Q: The target is an ACT domain-containing protein from Alphaproteobacteria, possibly just one domain of it: MLTMLRAEGRVPQSATRVFPTVQTACFSVTADADPGMLSRVLGPVAKRGLVIDRVNALREEGADPVLLIDMQVSGLDDQGRDIVAAVLSQTVGVRSVLVCDKHAGRAA

The starting binder is a nanobody, with residues numbered sequentially along each chain: QVQLQESGGGLVQPGGSLRLSCAASGDTSNFIIYGWYRQSPGKQRELVATINKNGRTSHVYSVKGRFTISRENAKNAWYLQMNSLKPEDTGVYYCHAIDEDLDMSWGQGTQVTVSS

Here is the predicted structure of the unmutated complex.
């Protein structure tokens, strides 16, 4: 368990220091394993002018190969997250979209 | 200036059916994606189904085979046919549309309650 911190080197300071409240949306996409697929999945976030925090793509082998894409995006409000999810659902080759918030737990 | 209005919600027993309708007023010529979201008590709003201008549909796995989205070009309307309803389908259902600028319009919501 982390009794202090985290990503940034935090030094306890006066009450004027504000911890960032970062909301990160996680999109879990299952898609056809084809050459253009990753680019098509990343596009809707780029169109909103946001830089993806993290993307992981894994090609599953087998009789029905798929591309599993997990991407994490900060800076989306609830409406933007809903828009990206709906756009992804209509992206050629996308089979499913699952969205959740990544919760950054902190002890003061 | 586009307004969306849902109808067709109500109380139904498990296994029953409902058909939700979304009617749009105003100029909808720039809409590219039409859909339905739902929100159950205490949960985040979730996407249920979408349809595009060409009729391609997408449904969340939990409703596949039970729910069908459709759209009527001539009436500025789209629909959600909900069959084999379960208590977990209870919630407020919102229609929405996304335009070519990726702006979203929402309806006011209609309550669907599935209980015995």
């Amino acid at each position: 368990m982390l009794t202090m911190l985290r990503a940034e080197g935090r030094v306890p300071q006066s009450a004027t220091r504000v911890f960032p409240t970062v909301q990160t949306a996680c999109f879990s996409v299952t898609a056809d394993a084809d050459p253009g697929m990753l680019s098509r999945v990343l596009g809707p976030v780029a169109k909103r002018g946001l830089v993806i925090d993290r993307v992981n793509a894994l090609r599953e082998e087998g009789a029905d190969p798929v591309l599993l894409i997990d991407m994490q995006v900060s800076g989306l409000d609830d409406q933007g997250r809903d828009i990206v999810a709906a756009v992804l659902s209509q992206t050629v080759g996308v089979r499913s979209v699952l969205v959740c918030d990544k919760h950054a737990g902190r002890a003061a | 200036q586009v307004q969306l209005q849902e109808s067709g919600g109500g109380l139904v027993q498990p296994g029953g059916s409902l058909r939700l309708s979304c009617a749009a007023s105003g100029d909808t010529s720039n809409f590219i994606i039409y859909g339905w979201y739902r929100q159950s008590p205490g949960k985040q709003r979730e996407l249920v189904a979408t349809i595009n201008k060409n009729g391609r549909t997408s449904h969340v796995y939990s409703v596949k085979g039970r729910f069908t989205i459709s759209r009527e070009n001539a009436k500025n309307a789209w629909y959600l046919q909900m069959n084999s309803l379960k208590p977990e389908d209870t919630g407020v259902y919102y229609c929405h549309a996304i335009d070519e600028d990726l702006d979203m319009s929402w309806g006011q919501g209609t309550q669907v309650t599935v209980s015995s």

A: Every structure and effect on binding described here comes from computation rather than measurement.

Q: What do F31→S in the binder's CDR1 and M104→F in its CDR3 do together?

A: The variant comes out behind in the prediction. F31 has no steady contact, while M104 rests against the target's D82 and I83. A rigid ring may fit there less well than flexible methionine, but the variant has no reliable pose, and the two substitutions cannot be separated.

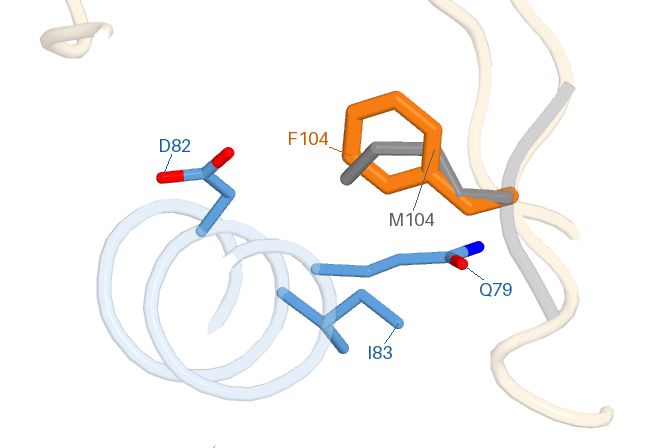
M104→F near target Q79, D82 and I83, with the old side chain gray, the new one orange and target residues blue. Throughout, dashed lines are the polar contacts of just the one model drawn; the text goes by what most predictions agree on, which may be fewer bonds.

Q: What about I33→M alone, in CDR1?

A: It is predicted to destabilize the complex greatly. I33 packs against V87 and Q90 on a target helix, and with methionine the binder's placement becomes uncertain. Both are hydrophobic, so isoleucine's compact, branched shape probably matters.

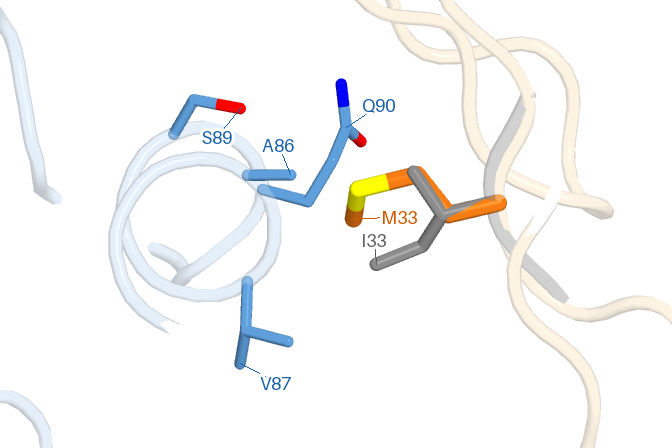
I33→M laid onto the earlier pose, near target A86, V87, S89 and Q90.

Q: And I33→L with R56→Q in CDR2?

A: This pair comes out far behind in the prediction, with no dependable pose. Leucine moves the branch point of the side chain facing target V87, and glutamine replaces an arginine that hydrogen-bonds to the backbone of target V94. Either could be responsible.

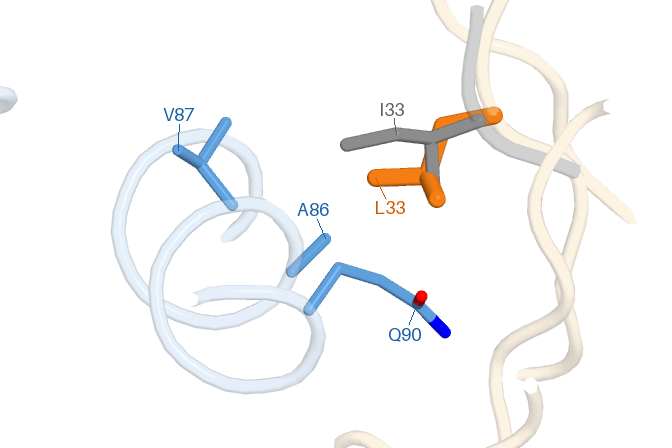
I33→L beside target A86, V87 and Q90.

Q: How does M104→I fare?

A: It is predicted to stabilize the complex, and this variant becomes the working design. Methionine touches target D82 and I83; isoleucine keeps I83 and meets Q79 instead of D82. A shorter, less flexible hydrophobic side chain may sit more snugly on this part of the helix.

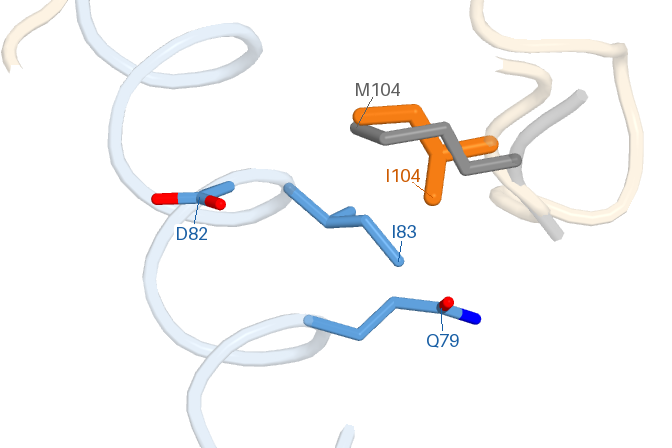
M104→I beside target Q79, D82 and I83.

Q: What happens with R56→D, S58→L and I104→T?

A: The prediction puts them far behind the working design, without a trustworthy pose. They reverse a charge near target Q90, replace a small polar residue against S89 with a greasy one, and put a hydroxyl beside I83. Any of these might contribute.

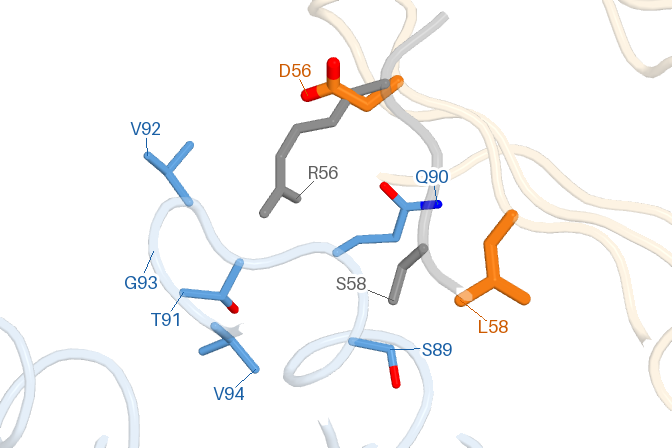
R56→D and S58→L near target residues S89 through V94.

Q: And I33→F, L102→F and I104→R?

A: The variant comes out behind in the prediction, and it docks differently. F33 leaves target V87 and Q90 for S28, L98, V99 and C100. F102, replacing a leucine that only grazes the target, lies against D70, M71 and Q72. R104 trades Q79 and I83 for contacts that include a salt bridge to D70. The larger side chains may not fit the original site.

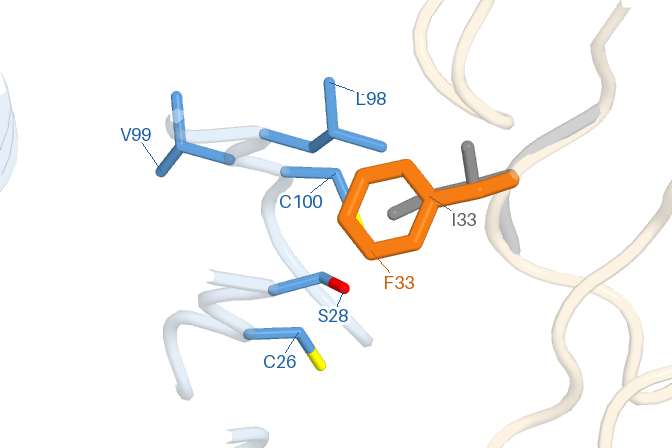
I33→F with the old binder laid onto the new pose, near target C26, S28, L98, V99 and C100.

Q: What does I98→M do in CDR3?

A: A large destabilization is predicted. Methionine keeps the contact with target I83 and adds V87, but three others disappear: binder I33 with V87, T50 with A86, and I104 with Q79. The longer side chain seems to disturb its neighbors' packing.

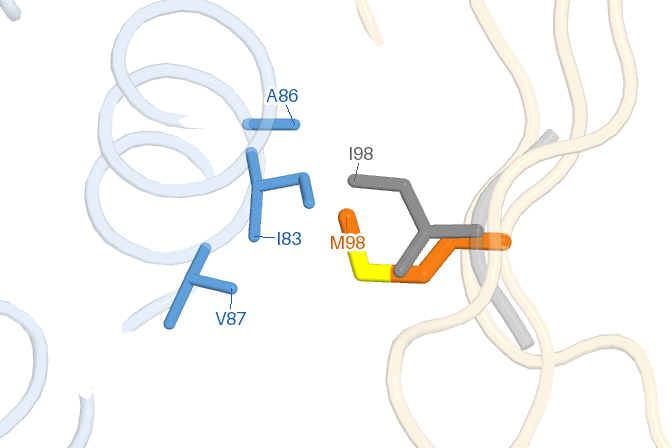
I98→M beside target I83, A86 and V87.

Q: And N30→S in CDR1?

A: The prediction is essentially unchanged. Neither residue makes steady contact with the target, which probably explains the indifference. The working design keeps N30.

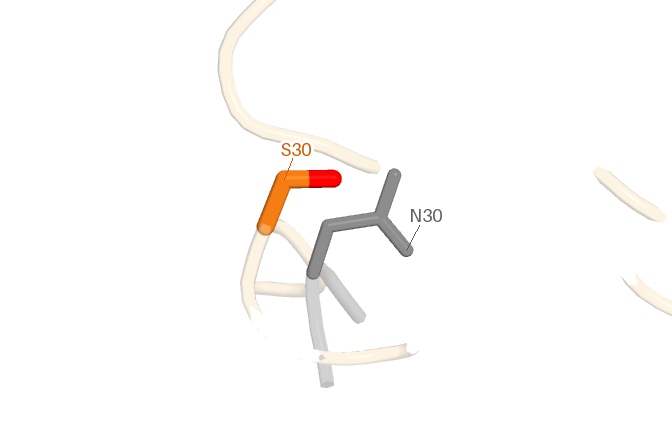
N30→S, with no target residue close enough to draw.

Q: How about R56→H?

A: It is predicted to destabilize the complex. In both the working design and the variant, residue 56 hydrogen-bonds through its backbone to target Q90, so the contacts do not explain the difference.

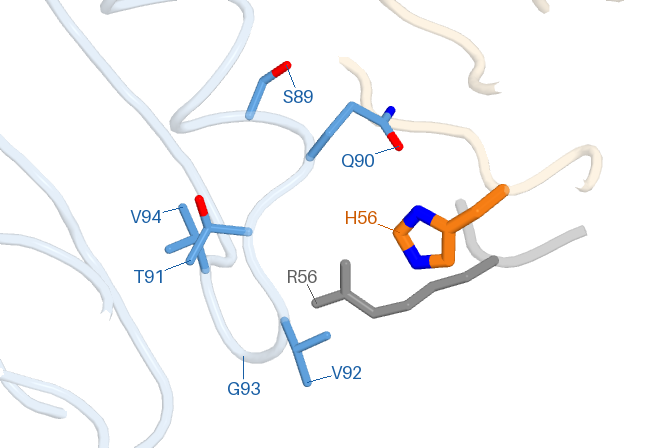
R56→H near target residues S89 through V94.

Q: What comes of Y34→W in CDR1 with L102→D in CDR3?

A: They come out ahead in the prediction, and both enter the working design. Where leucine only brushes the target, D102 packs against K47 and forms a salt bridge with it. Binder I98 gains target A86, and binder Q44 shifts its packing from target D101 to R81. Position 34 has no steady contact either way, so the charge pair is the likelier cause, though tryptophan could help indirectly.

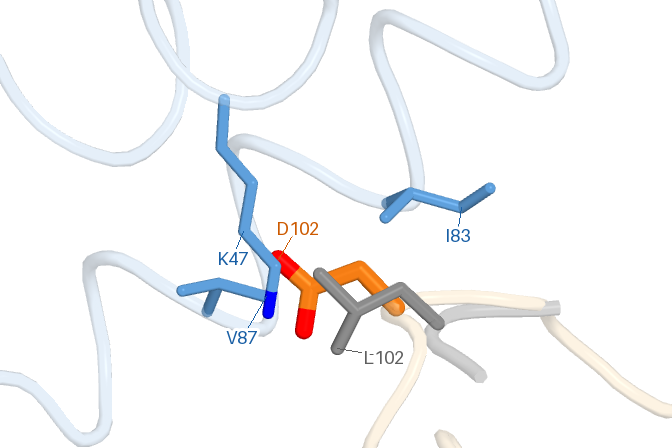
L102→D near target K47, I83 and V87.

Q: What about T50→I and I51→K in CDR2?

A: Together they are predicted to destabilize the complex severely, and no clear pose emerges. T50 packs on target A86 and Q90 and hydrogen-bonds to S89 and Q90, whereas I51 hardly reaches Q90. Losing threonine's hydroxyl is a plausible cause, but the added charge may also matter.

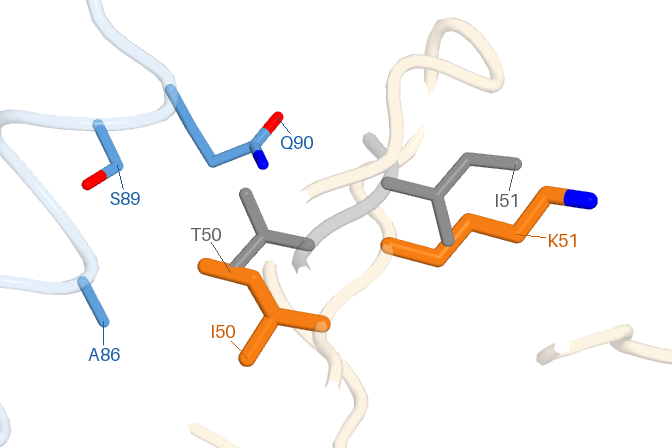
T50→I and I51→K near target A86, S89 and Q90.

Q: And S58→M, D101→S and D102→L in the binder?

A: That variant falls far behind in the prediction. M58 still touches target S89, and position 101 has no steady contact before or after. L102 rests on target K47 but cannot form the salt bridge, a likely cost. The contacts of binder Q44 with R81 and I98 with A86 also go.

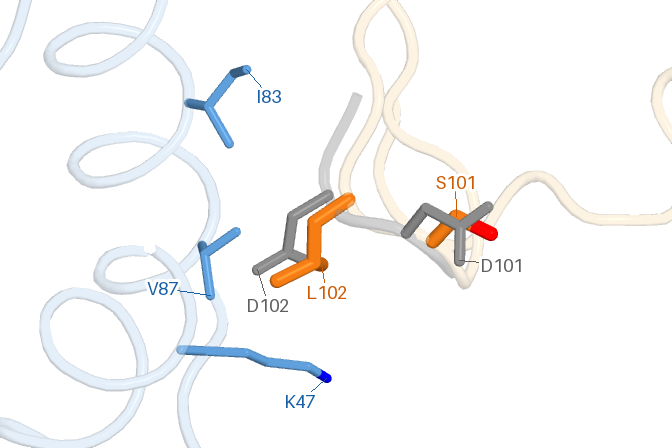
Binder D102→L and D101→S near target K47, I83 and V87.

Q: What does T50→A do alone?

A: It comes out far behind in the prediction, with the pose left uncertain. Alanine offers no side-chain hydrogen bonds to target S89 and Q90, and less surface against A86. Since the variant with isoleucine also lost ground, the site appears to need a small side chain with a hydroxyl.

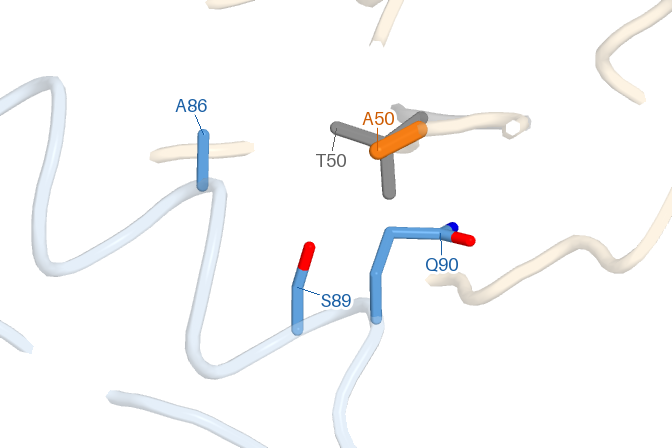
T50→A beside target A86, S89 and Q90.

Q: How do N30→S, I32→Y and S58→N fare together?

A: The combination is predicted to stabilize the complex, and all three join the working design. S58 simply packs on target S89; N58 also hydrogen-bonds to the backbone of S89 and R95. Y32 adds a faint touch on V87, and S30 has no steady contact. Asparagine's amide suits exposed backbone and may be the main contributor, though it is not tested alone.

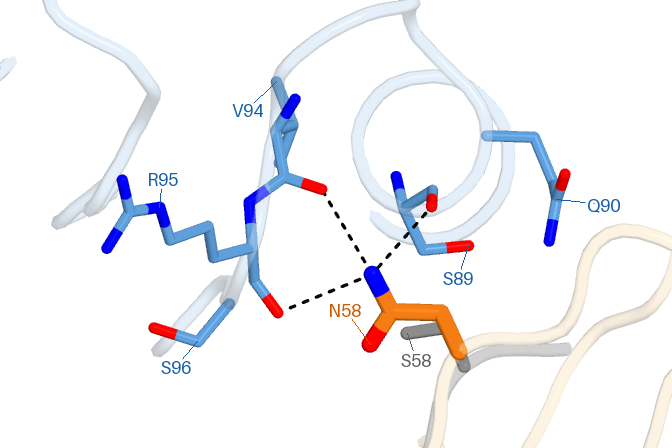
S58→N near target S89, Q90, V94, R95 and S96.

Q: What about N52→S in CDR2 with D102→L?

A: The prediction shows a large destabilization. Serine preserves asparagine's packing and hydrogen bond with target Q90. Position 102, however, loses its salt bridge to target K47 and a backbone hydrogen bond to R48. Binder R56 also lets go of V94, and I98 of A86. The contacts point more toward the aspartate's removal.

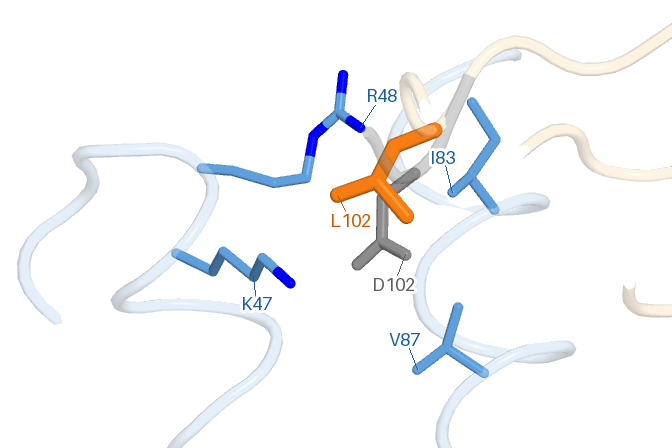
D102→L near target K47, R48, I83 and V87.

Q: And T57→S in CDR2, with H96→R and I98→V in CDR3?

A: They land far behind in the prediction, with no convincing pose. T57 and H96 only skim the target, while I98 now packs against I83, A86 and V87. Valine may underfill that patch, or arginine may crowd it.

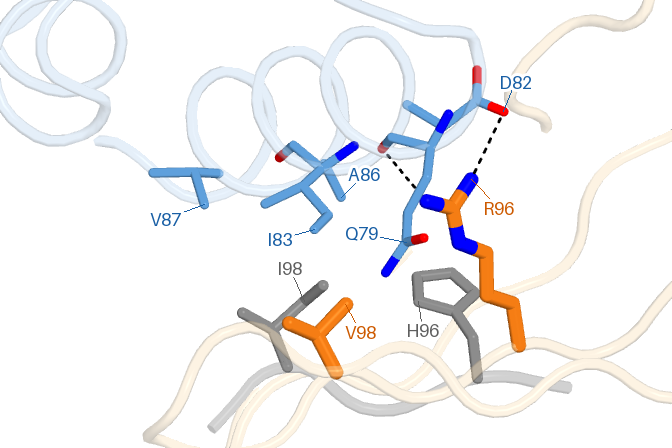
I98→V and H96→R near target Q79, D82, I83, A86 and V87.

Q: What happens with N58→M and D102→L?

A: This pair is predicted to destabilize the complex greatly. The new residues still pack on target S89 and K47, but the hydrogen bonds to S89, R95 and R48 vanish, along with the salt bridge. Hydrophobic contact seems a poor replacement for these polar links.

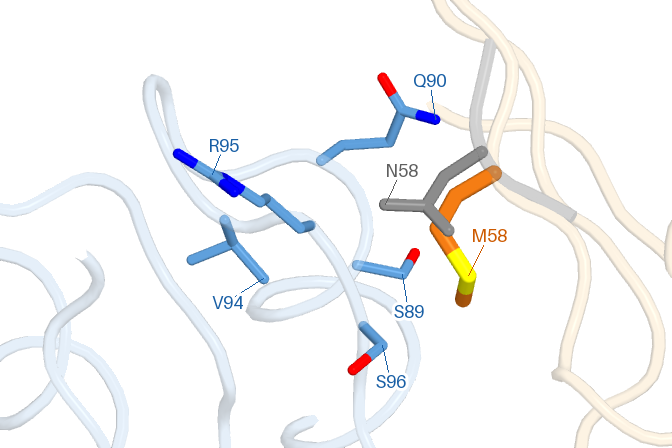
N58→M near target S89, Q90, V94, R95 and S96.

Q: And Y32→I with R56→L?

A: The variant comes out behind in the prediction. I32 loses the light touch on target V87. L56 keeps the backbone bond to Q90 but lacks arginine's hydrogen bonds to the backbone of S89 and V94, which may account for the drop. Binder D102 also loses its bond to R48.

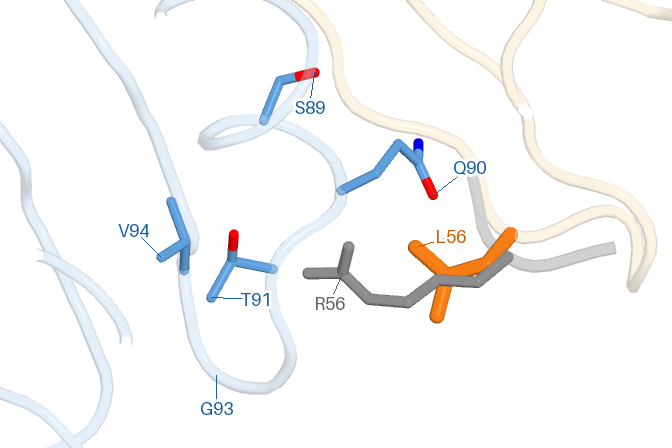
R56→L near target S89, Q90, T91, G93 and V94.

Q: What about Y32→R, I33→Y and I104→V?

A: A large destabilization is predicted, and the binder finds no settled pose. The substitutions add charge and bulk near target V87 and trim the side chain against Q79 and I83. Tyrosine at 33 is a suspect, given the earlier results there, but its share is unknown.

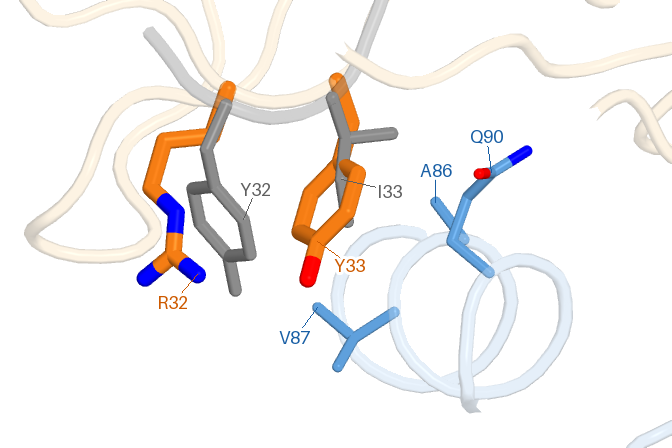
I33→Y and Y32→R near target A86, V87 and Q90.

Q: Which design is best overall?

A: The working design, which carries N30→S, I32→Y, Y34→W, S58→N, L102→D and M104→I. It comes out far ahead of the start in the prediction, with a confidently modelled interface: QVQLQESGGGLVQPGGSLRLSCAASGDTSSFYIWGWYRQSPGKQRELVATINKNGRTNHVYSVKGRFTISRENAKNAWYLQMNSLKPEDTGVYYCHAIDEDDDISWGQGTQVTVSS

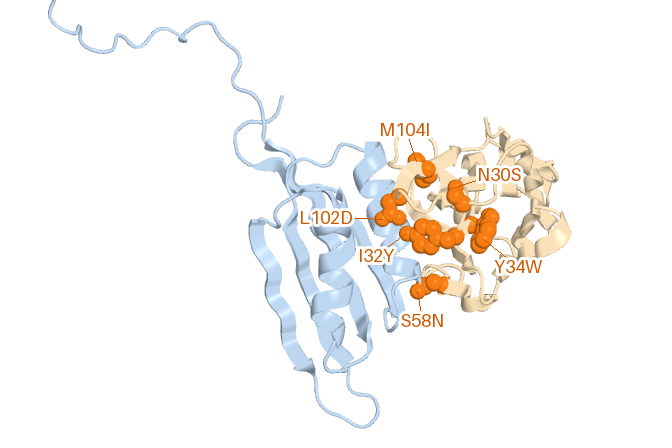
The whole final complex, with the target pale blue, the binder pale orange and side chains that differ from the start as orange spheres.

Q: What does this target want from a binder?

A: The predictions favor compact, branched hydrophobic side chains along the target helix from Q79 to Q90, namely isoleucine at binder positions 33, 98 and 104. Binder Y37, R45 and W106 meet target D82, though none was varied.

Around target S89, Q90, V94 and R95, they favor hydrogen bonding: threonine at 50, arginine at 56 and asparagine at 58, with N52 also bonding to Q90. Opposite target K47, they favor aspartate at 102, although that substitution never appears alone.

They argue against methionine at the three isoleucine positions, against losing the hydroxyl at 50, and, less directly, against aromatic bulk at 33 or hydrophobic replacements at 56, 58 and 102.